# Nanobody designs against a DUF4219 domain-containing protein

The target was a DUF4219 domain-containing protein from Pentapetalae.

Target sequence: MASNNVPFQVPVLTKSNYDNWSLRMKAILGAHDVWEIVEKGFIEPENEGSLSQTQKDGLRDSRKRDKKALCLLYQGLDEDTFEKVVEATSAKEAWEKLRTSYKGADQVKKVRLKTLRG

Starting nanobody, numbered sequentially: EVQLVESGGGLVQPGGSLRLSCAASGRTSSAIMFGWFRQAPGKGRELVASIVSLSDVTYYPDSVEGRFTISRDNAKRMVYLQMNSLRAEDTAVYYCAALRNTPDGGSYAYWGQGTQVTVSS

Co-folded model of the target and the binder:
Amino acid sequence: MASNNVPFQVPVLTKSNYDNWSLRMKAILGAHDVWEIVEKGFIEPENEGSLSQTQKDGLRDSRKRDKKALCLLYQGLDEDTFEKVVEATSAKEAWEKLRTSYKGADQVKKVRLKTLRG
Amino acid sequence: EVQLVESGGGLVQPGGSLRLSCAASGRTSSAIMFGWFRQAPGKGRELVASIVSLSDVTYYPDSVEGRFTISRDNAKRMVYLQMNSLRAEDTAVYYCAALRNTPDGGSYAYWGQGTQVTVSS
């Protein structure tokens, strides 16, 4: 049972390991019951005062899970990568910035001139 | 590297308060996260608070949420843990910790020596 323990030993993201890192990180986030909030995000309301008590409770839970996910994600980043994504306001935003930054290198390799006789 | 020294532990009655301090020195600007952990005799180390260095995002497990608050004073290079409404089960050695990662995949956790907190009538 690994429920409330946030370890200082998650895999560290490098320029060469994004696919493996993302798979392992998803498993860790899932084990801490926070992958859903990373994947789907949640809605920050403009006016919290108009929410029902049930809605306030759900929002509080989402914010807590989001903070836990952010702390887990940031544990896997080096200093330079951390500074590039620290402005993210949610775990979903941080995750997507990392994905775009590290997975996109293969997109450049897929774009090439088709037609040259060799 | 990063060196951490805790202080502020002691004996307190249930319901009381303590503030723990962690003096950080060395390459503290490269730490991405600071945290407080505790360890009761015969048990594993348990995270009780963490704070992300540049964004001030905090996390607390359910066992201490609402009672403990982590904070930083960057100018003084201090990390604090304010503990309120203390209970007997909070009795433990409390450790300050910092995390630094490197671009080549290195991961380095730095720990202080610990400070004893005892909650007892």
């Amino acid at each position: 049972m690994a429920s409330n323990n946030v370890p200082f030993q998650v895999p560290v993201l490098t320029k060469s390991n994004y696919d493996n890192w993302s798979l392992r990180m998803k498993a860790i986030l899932g084990a801490h019951d926070v992958w859903e909030i990373v994947e789907k995000g949640f809605i920050e309301p403009e006016n919290e005062g108009s929410l029902s008590q049930t809605q306030k409770d759900g929002l509080r839970d989402s914010r807590k899970r989001d903070k836990k996910a952010l702390c887990l994600l940031y544990q896997g980043l080096d200093e330079d990568t951390f500074e590039k994504v620290v402005e993210a306001t949610s775990a979903k935003e941080a995750w997507e910035k990392l994905r775009t930054s590290y997975k996109g290198a293969d997109q450049v390799k897929k774009v090439r001139l088709k037609t040259l006789r060799g | 590297e990063v060196q951490l020294v805790e202080s502020g532990g002691g004996l307190v009655q249930p319901g009381g308060s303590l503030r723990l301090s962690c003096a950080a020195s060395g390459r503290t600007s490269s730490a991405i996260m600071f945290g407080w952990f505790r360890q009761a005799p015969g048990k594993g180390r348990e995270l009780v608070a963490s704070i992300v260095s540049l964004s001030d995002v905090t996390y607390y497990p359910d066992s201490v949420e609402g009672r403990f608050t982590i904070s930083r004073d960057n100018a003084k290079r201090m990390v604090y843990l304010q503990m309120n409404s203390l209970r007997a089960e909070d009795t433990a050695v409390y450790y300050c910790a910092a995390l630094r990662n490197t671009p080549d995949g290195g991961s380095y956790a730095y720990w202080g020596q610990g400070t004893q907190v005892t909650v007892s009538s």

Every statement about binding here was inferred from predicted structures, with nothing measured in the laboratory.

## CDR1, CDR2 and the helical face

Design 1 made the binder edits G35Y, V52I and S55R, and predicted affinity increased. In CDR1, Tyr35 packed against target Phe8 and Gln75 and hydrogen-bonded to the latter, where glycine had made no steady contact. In CDR2, the larger Ile52 kept valine's contacts with target Tyr74 and Phe82 and added Leu70 and Cys71, plausibly covering this hydrophobic patch better. Arg55 hydrogen-bonded to the target backbone at Val86 and Ala88. The three edits shared the credit and formed the new baseline.

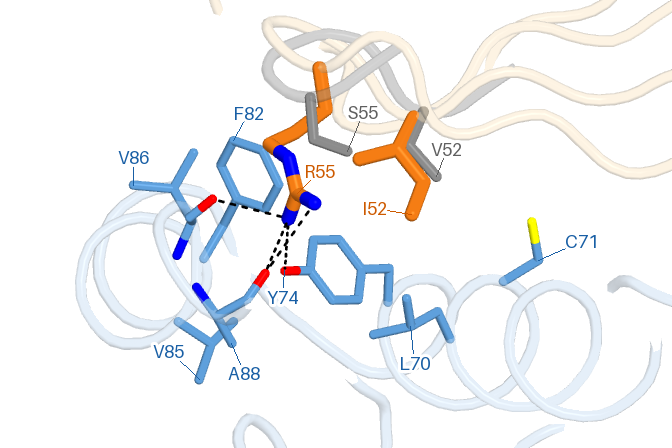
V52I and S55R near target Leu70, Cys71, Tyr74, Phe82, Val86 and Ala88, with old side chains in gray, new ones in orange and target residues in blue. These views use one predicted model apiece and draw its polar contacts as dashes; the text follows the consensus of the predictions, so the two can differ.

Design 2 added S50V, L54N and R55M, leaving predicted affinity about level. Asn54 gave up leucine's contact with target Phe82, while Met55 traded arginine's hydrogen bonds for packing on Tyr74 and Phe82. Val50 settled against target Cys71. The new nonpolar contacts may have offset the losses, and the baseline stood.

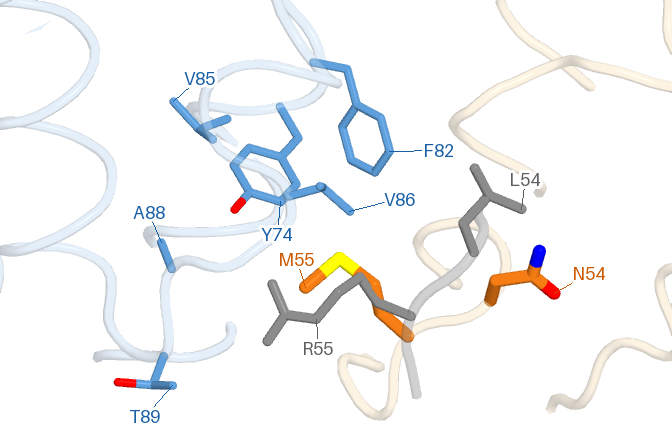
R55M and L54N beside target Tyr74, Phe82, Val86 and Ala88.

Design 3 combined M33K, A97F and S107W for a large predicted loss. No reliable complex emerged, so the new contacts were unknown. Binder Met33 had rested on target Cys71, Tyr74 and Gln75, where a lysine charge could be costly to bury. The two bulky CDR3 replacements, at positions with little previous contact, might also have crowded the interface.

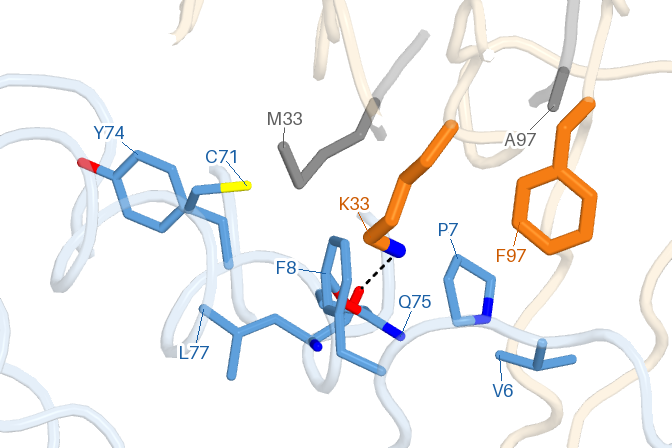
M33K and A97F with target Phe8, Cys71, Tyr74 and Gln75.

Design 4, with L54K, R55S, L99V and A109S, gave a predicted gain and became the baseline. Lys54 packed on target Phe82 as leucine had, and added a salt bridge to Glu83. Restoring Ser55 removed arginine's backbone hydrogen bonds, suggesting that they were dispensable. In CDR3, positions 99 and 109 both switched from target Phe8 to Pro7, and position 99 also left Gln75. The gain could have come from either loop.

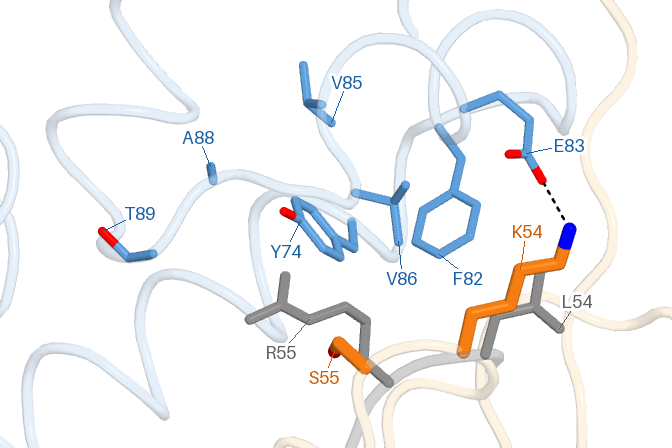
R55S and L54K near target Phe82, Glu83, Val86 and Ala88.

In design 5, K54G, V57I and S109Q made no appreciable difference to predicted affinity and were not kept. Gly54 lost the salt bridge to target Glu83 and only grazed Phe82. Ile57 matched valine's packing on target Lys67 and Leu70, and Gln109 contacted Phe8 instead of Pro7. Unless those edits compensated, the salt bridge contributed little.

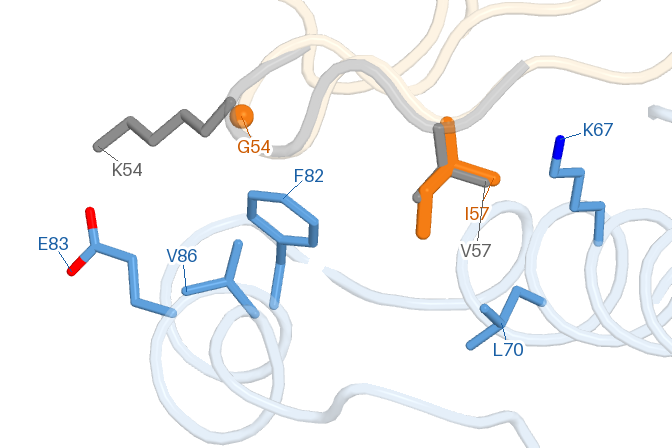
V57I and K54G alongside target Lys67, Leu70, Phe82 and Glu83.

Design 6 carried M33W, I52M, R100Y and G105Q, a set expected to hurt binding badly. Trp33 retained methionine's partners and added a hydrogen bond to the backbone of target Tyr74. However, Met52 no longer reached target Leu70 or Cys71, and Tyr100 lost arginine's salt bridge to Glu79. Gln105 found no steady partner. The extra hydrogen bond apparently could not make up for the lost packing and charge pairing.

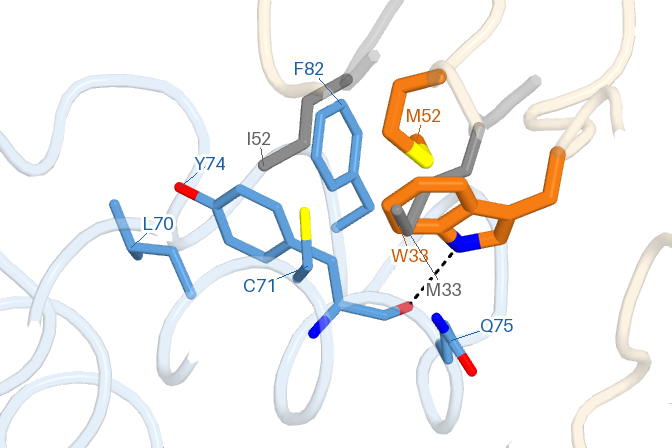
M33W and I52M against target Leu70, Cys71, Tyr74, Gln75 and Phe82.

## CDR3 and the target's loops

With Y35M, N101D and G105V in design 7, predicted affinity decreased sharply, and the binder could not be placed with confidence. Binder Asn101 had packed on target Val12 and Leu77 and hydrogen-bonded to the backbone of Gln75 and Leu77. Aspartate lacks the amide that donates such bonds and would bring negative charge near target Asp78. Removing the Tyr35 ring or the flexibility of Gly105 could also have mattered.

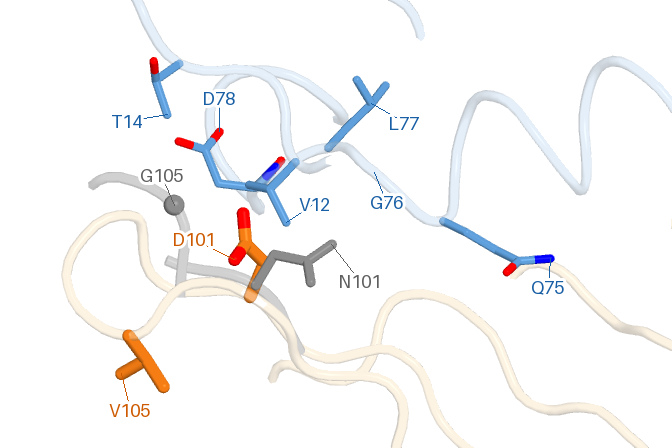
N101D and G105V near target Val12, Thr14, Gln75, Leu77 and Asp78.

Design 8 introduced I52W, N101S and D104E, and the predicted loss was large. The shorter Ser101 kept the backbone hydrogen bond to target Gln75 but lost both the bond and the packing at Leu77. Trp52 reached the same four target residues as isoleucine, though its bulk may have fitted less well. Glu104, like aspartate, merely brushed target Thr14.

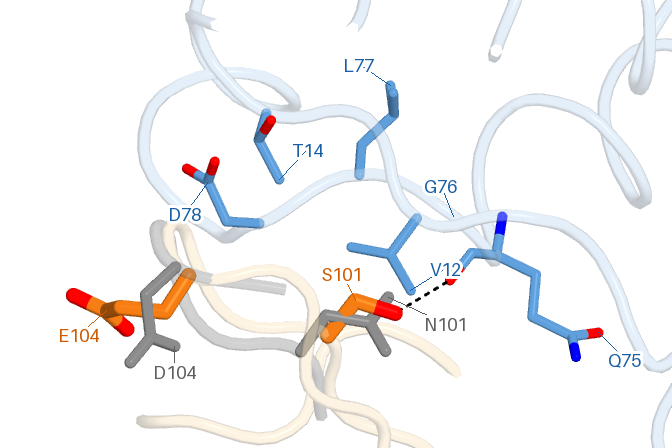
N101S and D104E with target Val12, Thr14, Gln75, Gly76 and Leu77.

Design 9 made S50L, D104N, G105T and S109Y, which together were expected to hurt. Tyr109 extended serine's packing on target Pro7 to Val6 and hydrogen-bonded to Gln75 and the Phe8 backbone, while Leu50 packed on Cys71. Against that, framework residues Phe37 and Trp111 lost target Val6, and positions 104 and 105 lost their faint contacts. With so much gained, the contacts did not readily explain the decline.

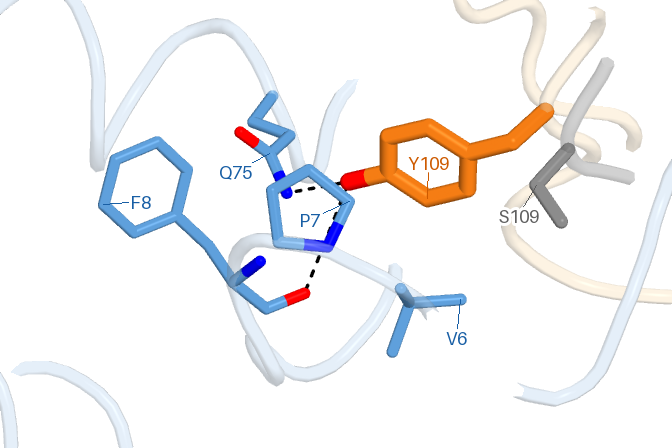
S109Y beside target Val6, Pro7, Phe8 and Gln75.

## The charged edges of the helical face

For design 10, the edits I32L, V57I, Y59S and N101D brought a steep decrease in predicted affinity and no dependable binding pose. Binder Ile32 had packed on target Glu79 and Phe82, and Tyr59 on Lys64 and Lys68, so either change could have disturbed an edge. V57I had been tolerated earlier. Suspicion fell most on N101D, which this design shared with design 7, although it was never tested alone.

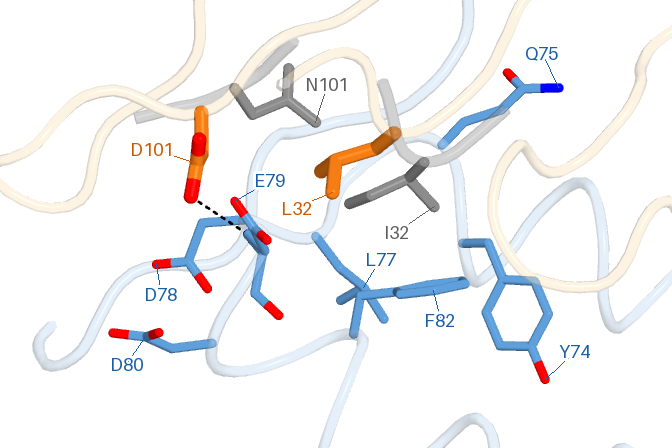
N101D and I32L near target Gln75, Leu77, Asp78, Glu79 and Phe82.

Design 11 grouped K54Y, V57E and P103Y, and these were expected to hurt severely. The model gave no trustworthy placement. Glu57 could in principle pair with target Lys67, but valine had also covered the hydrophobic Leu70, a poor neighbour for a carboxylate. Tyrosines replacing Lys54, at target Phe82 and Glu83, and Pro103, at Asp78, added bulk that may not have fitted.

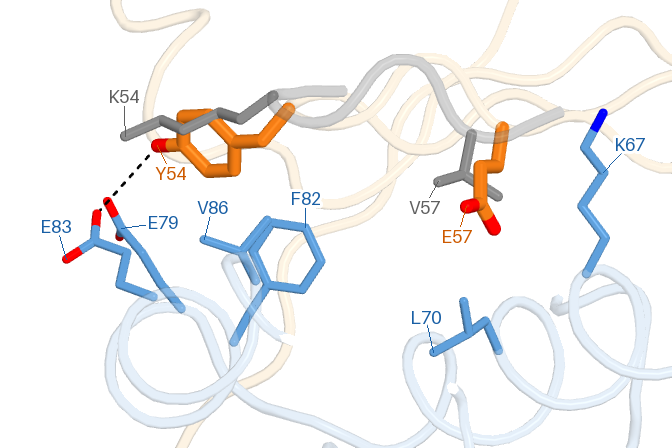
K54Y and V57E with target Lys67, Leu70, Phe82 and Glu83.

Design 12 tried I32V, K54Q, T58S and Y59D, with predicted affinity essentially unchanged. Val32 and Gln54 both stayed on target Phe82 but let go of Glu79 and Glu83, respectively. Asp59 left target Lys64, packed on Cys71 and formed a salt bridge with Lys68, a natural partner for an acid. Ser58 remained peripheral. These edges seemed able to trade one contact for another, and the baseline was retained.

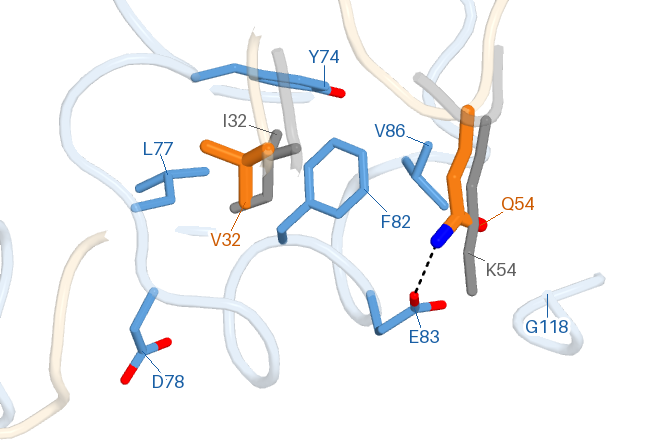
I32V and K54Q near target Tyr74, Phe82 and Glu83.

## Aromatic contacts and the CDR3 tip

The edits in design 13, Y35F, Y59F and S109H, were predicted to be neutral and were set aside. Phe35 lost the hydrogen bond to target Gln75 but packed against that residue and Pro7. Phe59 kept target Lys68 and exchanged Lys64 for Cys71, while His109 moved from Pro7 to Phe8. Neither tyrosine hydroxyl appeared essential.

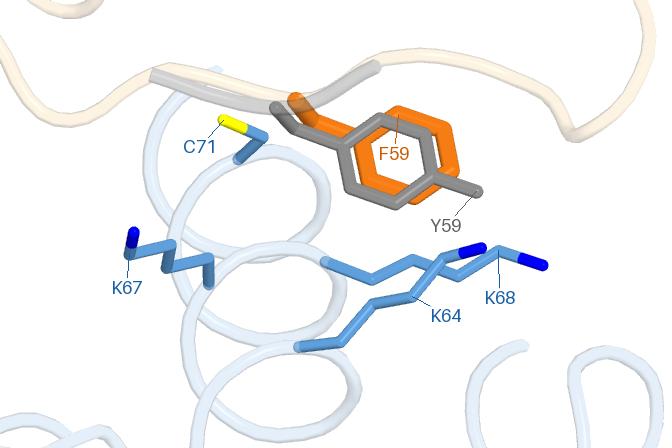
Y59F among target Lys64, Lys67, Lys68 and Cys71.

Under T58M, Y59L and N101Q in design 14, predicted affinity decreased. Gln101 preserved the packing on target Val12 and Leu77 and the backbone hydrogen bond to Gln75, but missed the bond to Leu77. Since serine had missed it too, asparagine's length may be what allowed both. Leu59 touched the same target residues as the tolerated Phe59, and Met58 hardly engaged.

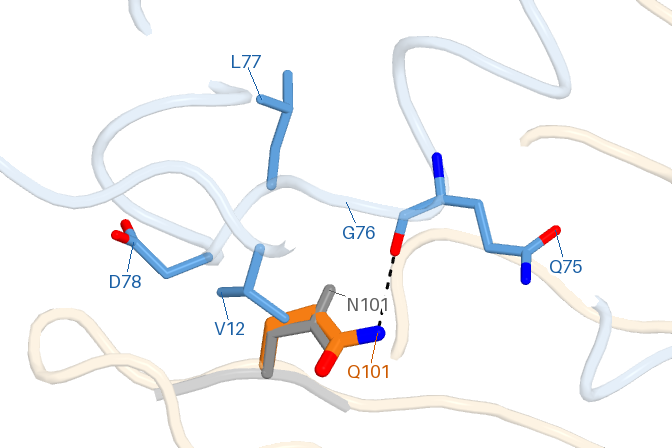
N101Q beside target Val12, Gln75, Gly76 and Leu77.

Design 15 brought together I32E, Y35F and G105R, producing a major predicted loss. Glu32 kept target Phe82 but lost Glu79, whose like charge may have repelled it. Arg105 made no lasting contact, and binder Asn101 slipped off target Val12. Phe35 packed as it had in the neutral design 13, which pointed toward the other two edits.

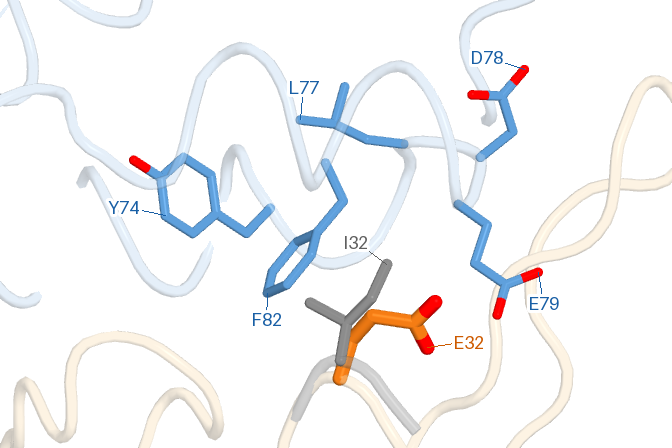
I32E near target Asp78, Glu79 and Phe82.

Design 16 changed S30G, T58Y, P103V and D104E, for a predicted loss. Gly30 could not make serine's hydrogen bond to target Glu79. Val103 still packed on target Asp78, though without proline's rigidity it may have supported the loop less well. Tyr58 and Glu104 stayed marginal, and binder Ile52 lost target Leu70.

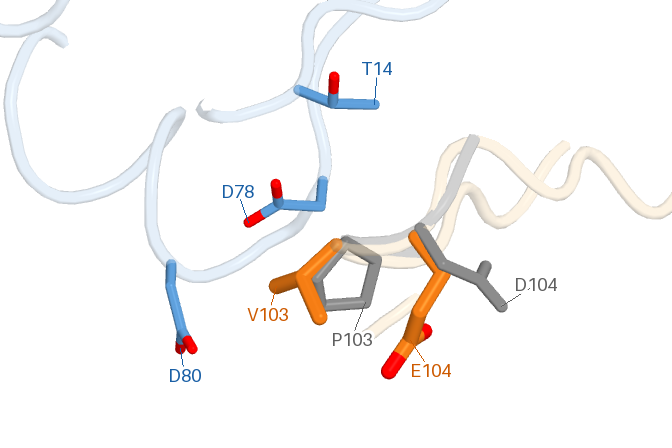
P103V and D104E with target Thr14, Asp78 and Asp80.

In design 17, Y35G, I52V, V57I and D104W lowered predicted affinity. Reverting positions 35 and 52 removed the tyrosine's contacts and the packing on target Leu70 and Cys71. Ile57 also left Leu70, and Trp104 only grazed target Gln9. The binder shifted, with its Gly106 gaining hydrogen bonds to target Val10 and Gln75 while Asn101 lost its bond to Gln75. This was consistent with Tyr35 and Ile52 helping to seat the binder.

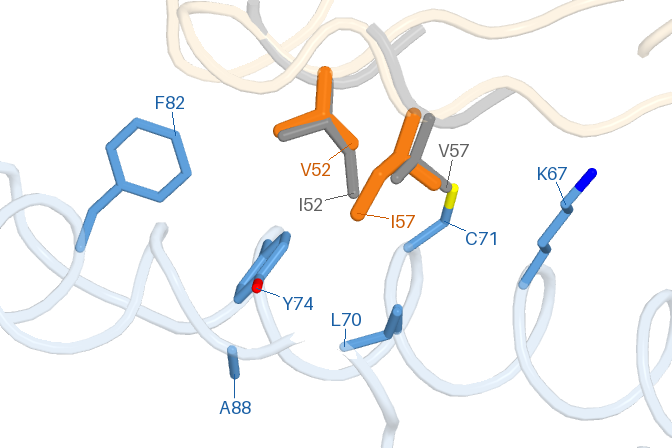
I52V and V57I against target Lys67, Leu70, Cys71, Tyr74 and Phe82.

## What the predictions favor on this target

Design 4 was the best overall, with a confidently modelled interface and higher predicted affinity than the start. It retained G35Y, V52I, L54K, L99V and A109S.

Final nanobody: EVQLVESGGGLVQPGGSLRLSCAASGRTSSAIMFYWFRQAPGKGRELVASIISKSDVTYYPDSVEGRFTISRDNAKRMVYLQMNSLRAEDTAVYYCAAVRNTPDGGSYSYWGQGTQVTVSS

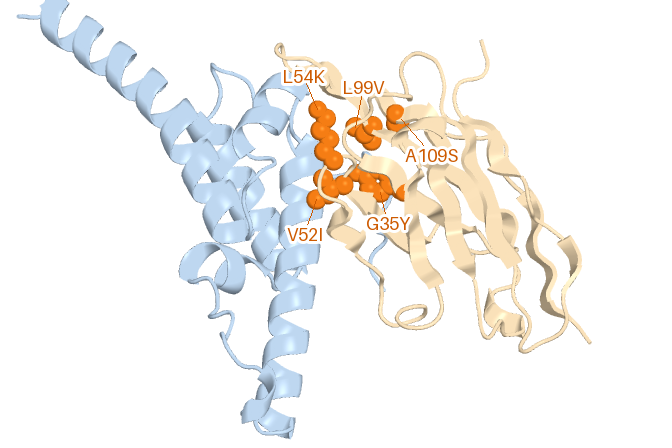
The whole final complex, with the target in pale blue, the binder in pale orange and side chains that differ from the start as orange spheres.

Because edits always came in groups, each preference remained an inference. The predictions favored medium-sized hydrophobic side chains over target Leu70, Cys71, Tyr74 and Phe82, supplied by binder Ile32, Met33, Ile52 and Val57. Beside target Gln75, they favored a ring at binder position 35, either tyrosine or phenylalanine. Binder Asn101 appeared best suited to the backbone of target Gln75 and Leu77, and binder Ser30 and Arg100 gave Glu79 its polar partners.

The edges allowed more variety. Binder position 54 tolerated glycine or glutamine, position 59 aspartate or phenylalanine, and position 109 glutamine or histidine, all without a predicted gain.

The predictions argued against acids at binder positions 32, 57 and 101, lysine at 33, and tryptophan at 33 or 52. They also favored leaving Pro103, Asp104 and Gly105 alone. Every design that altered this part of CDR3 had lower predicted affinity despite its sparse contacts, perhaps because its shape held Asn101 in place.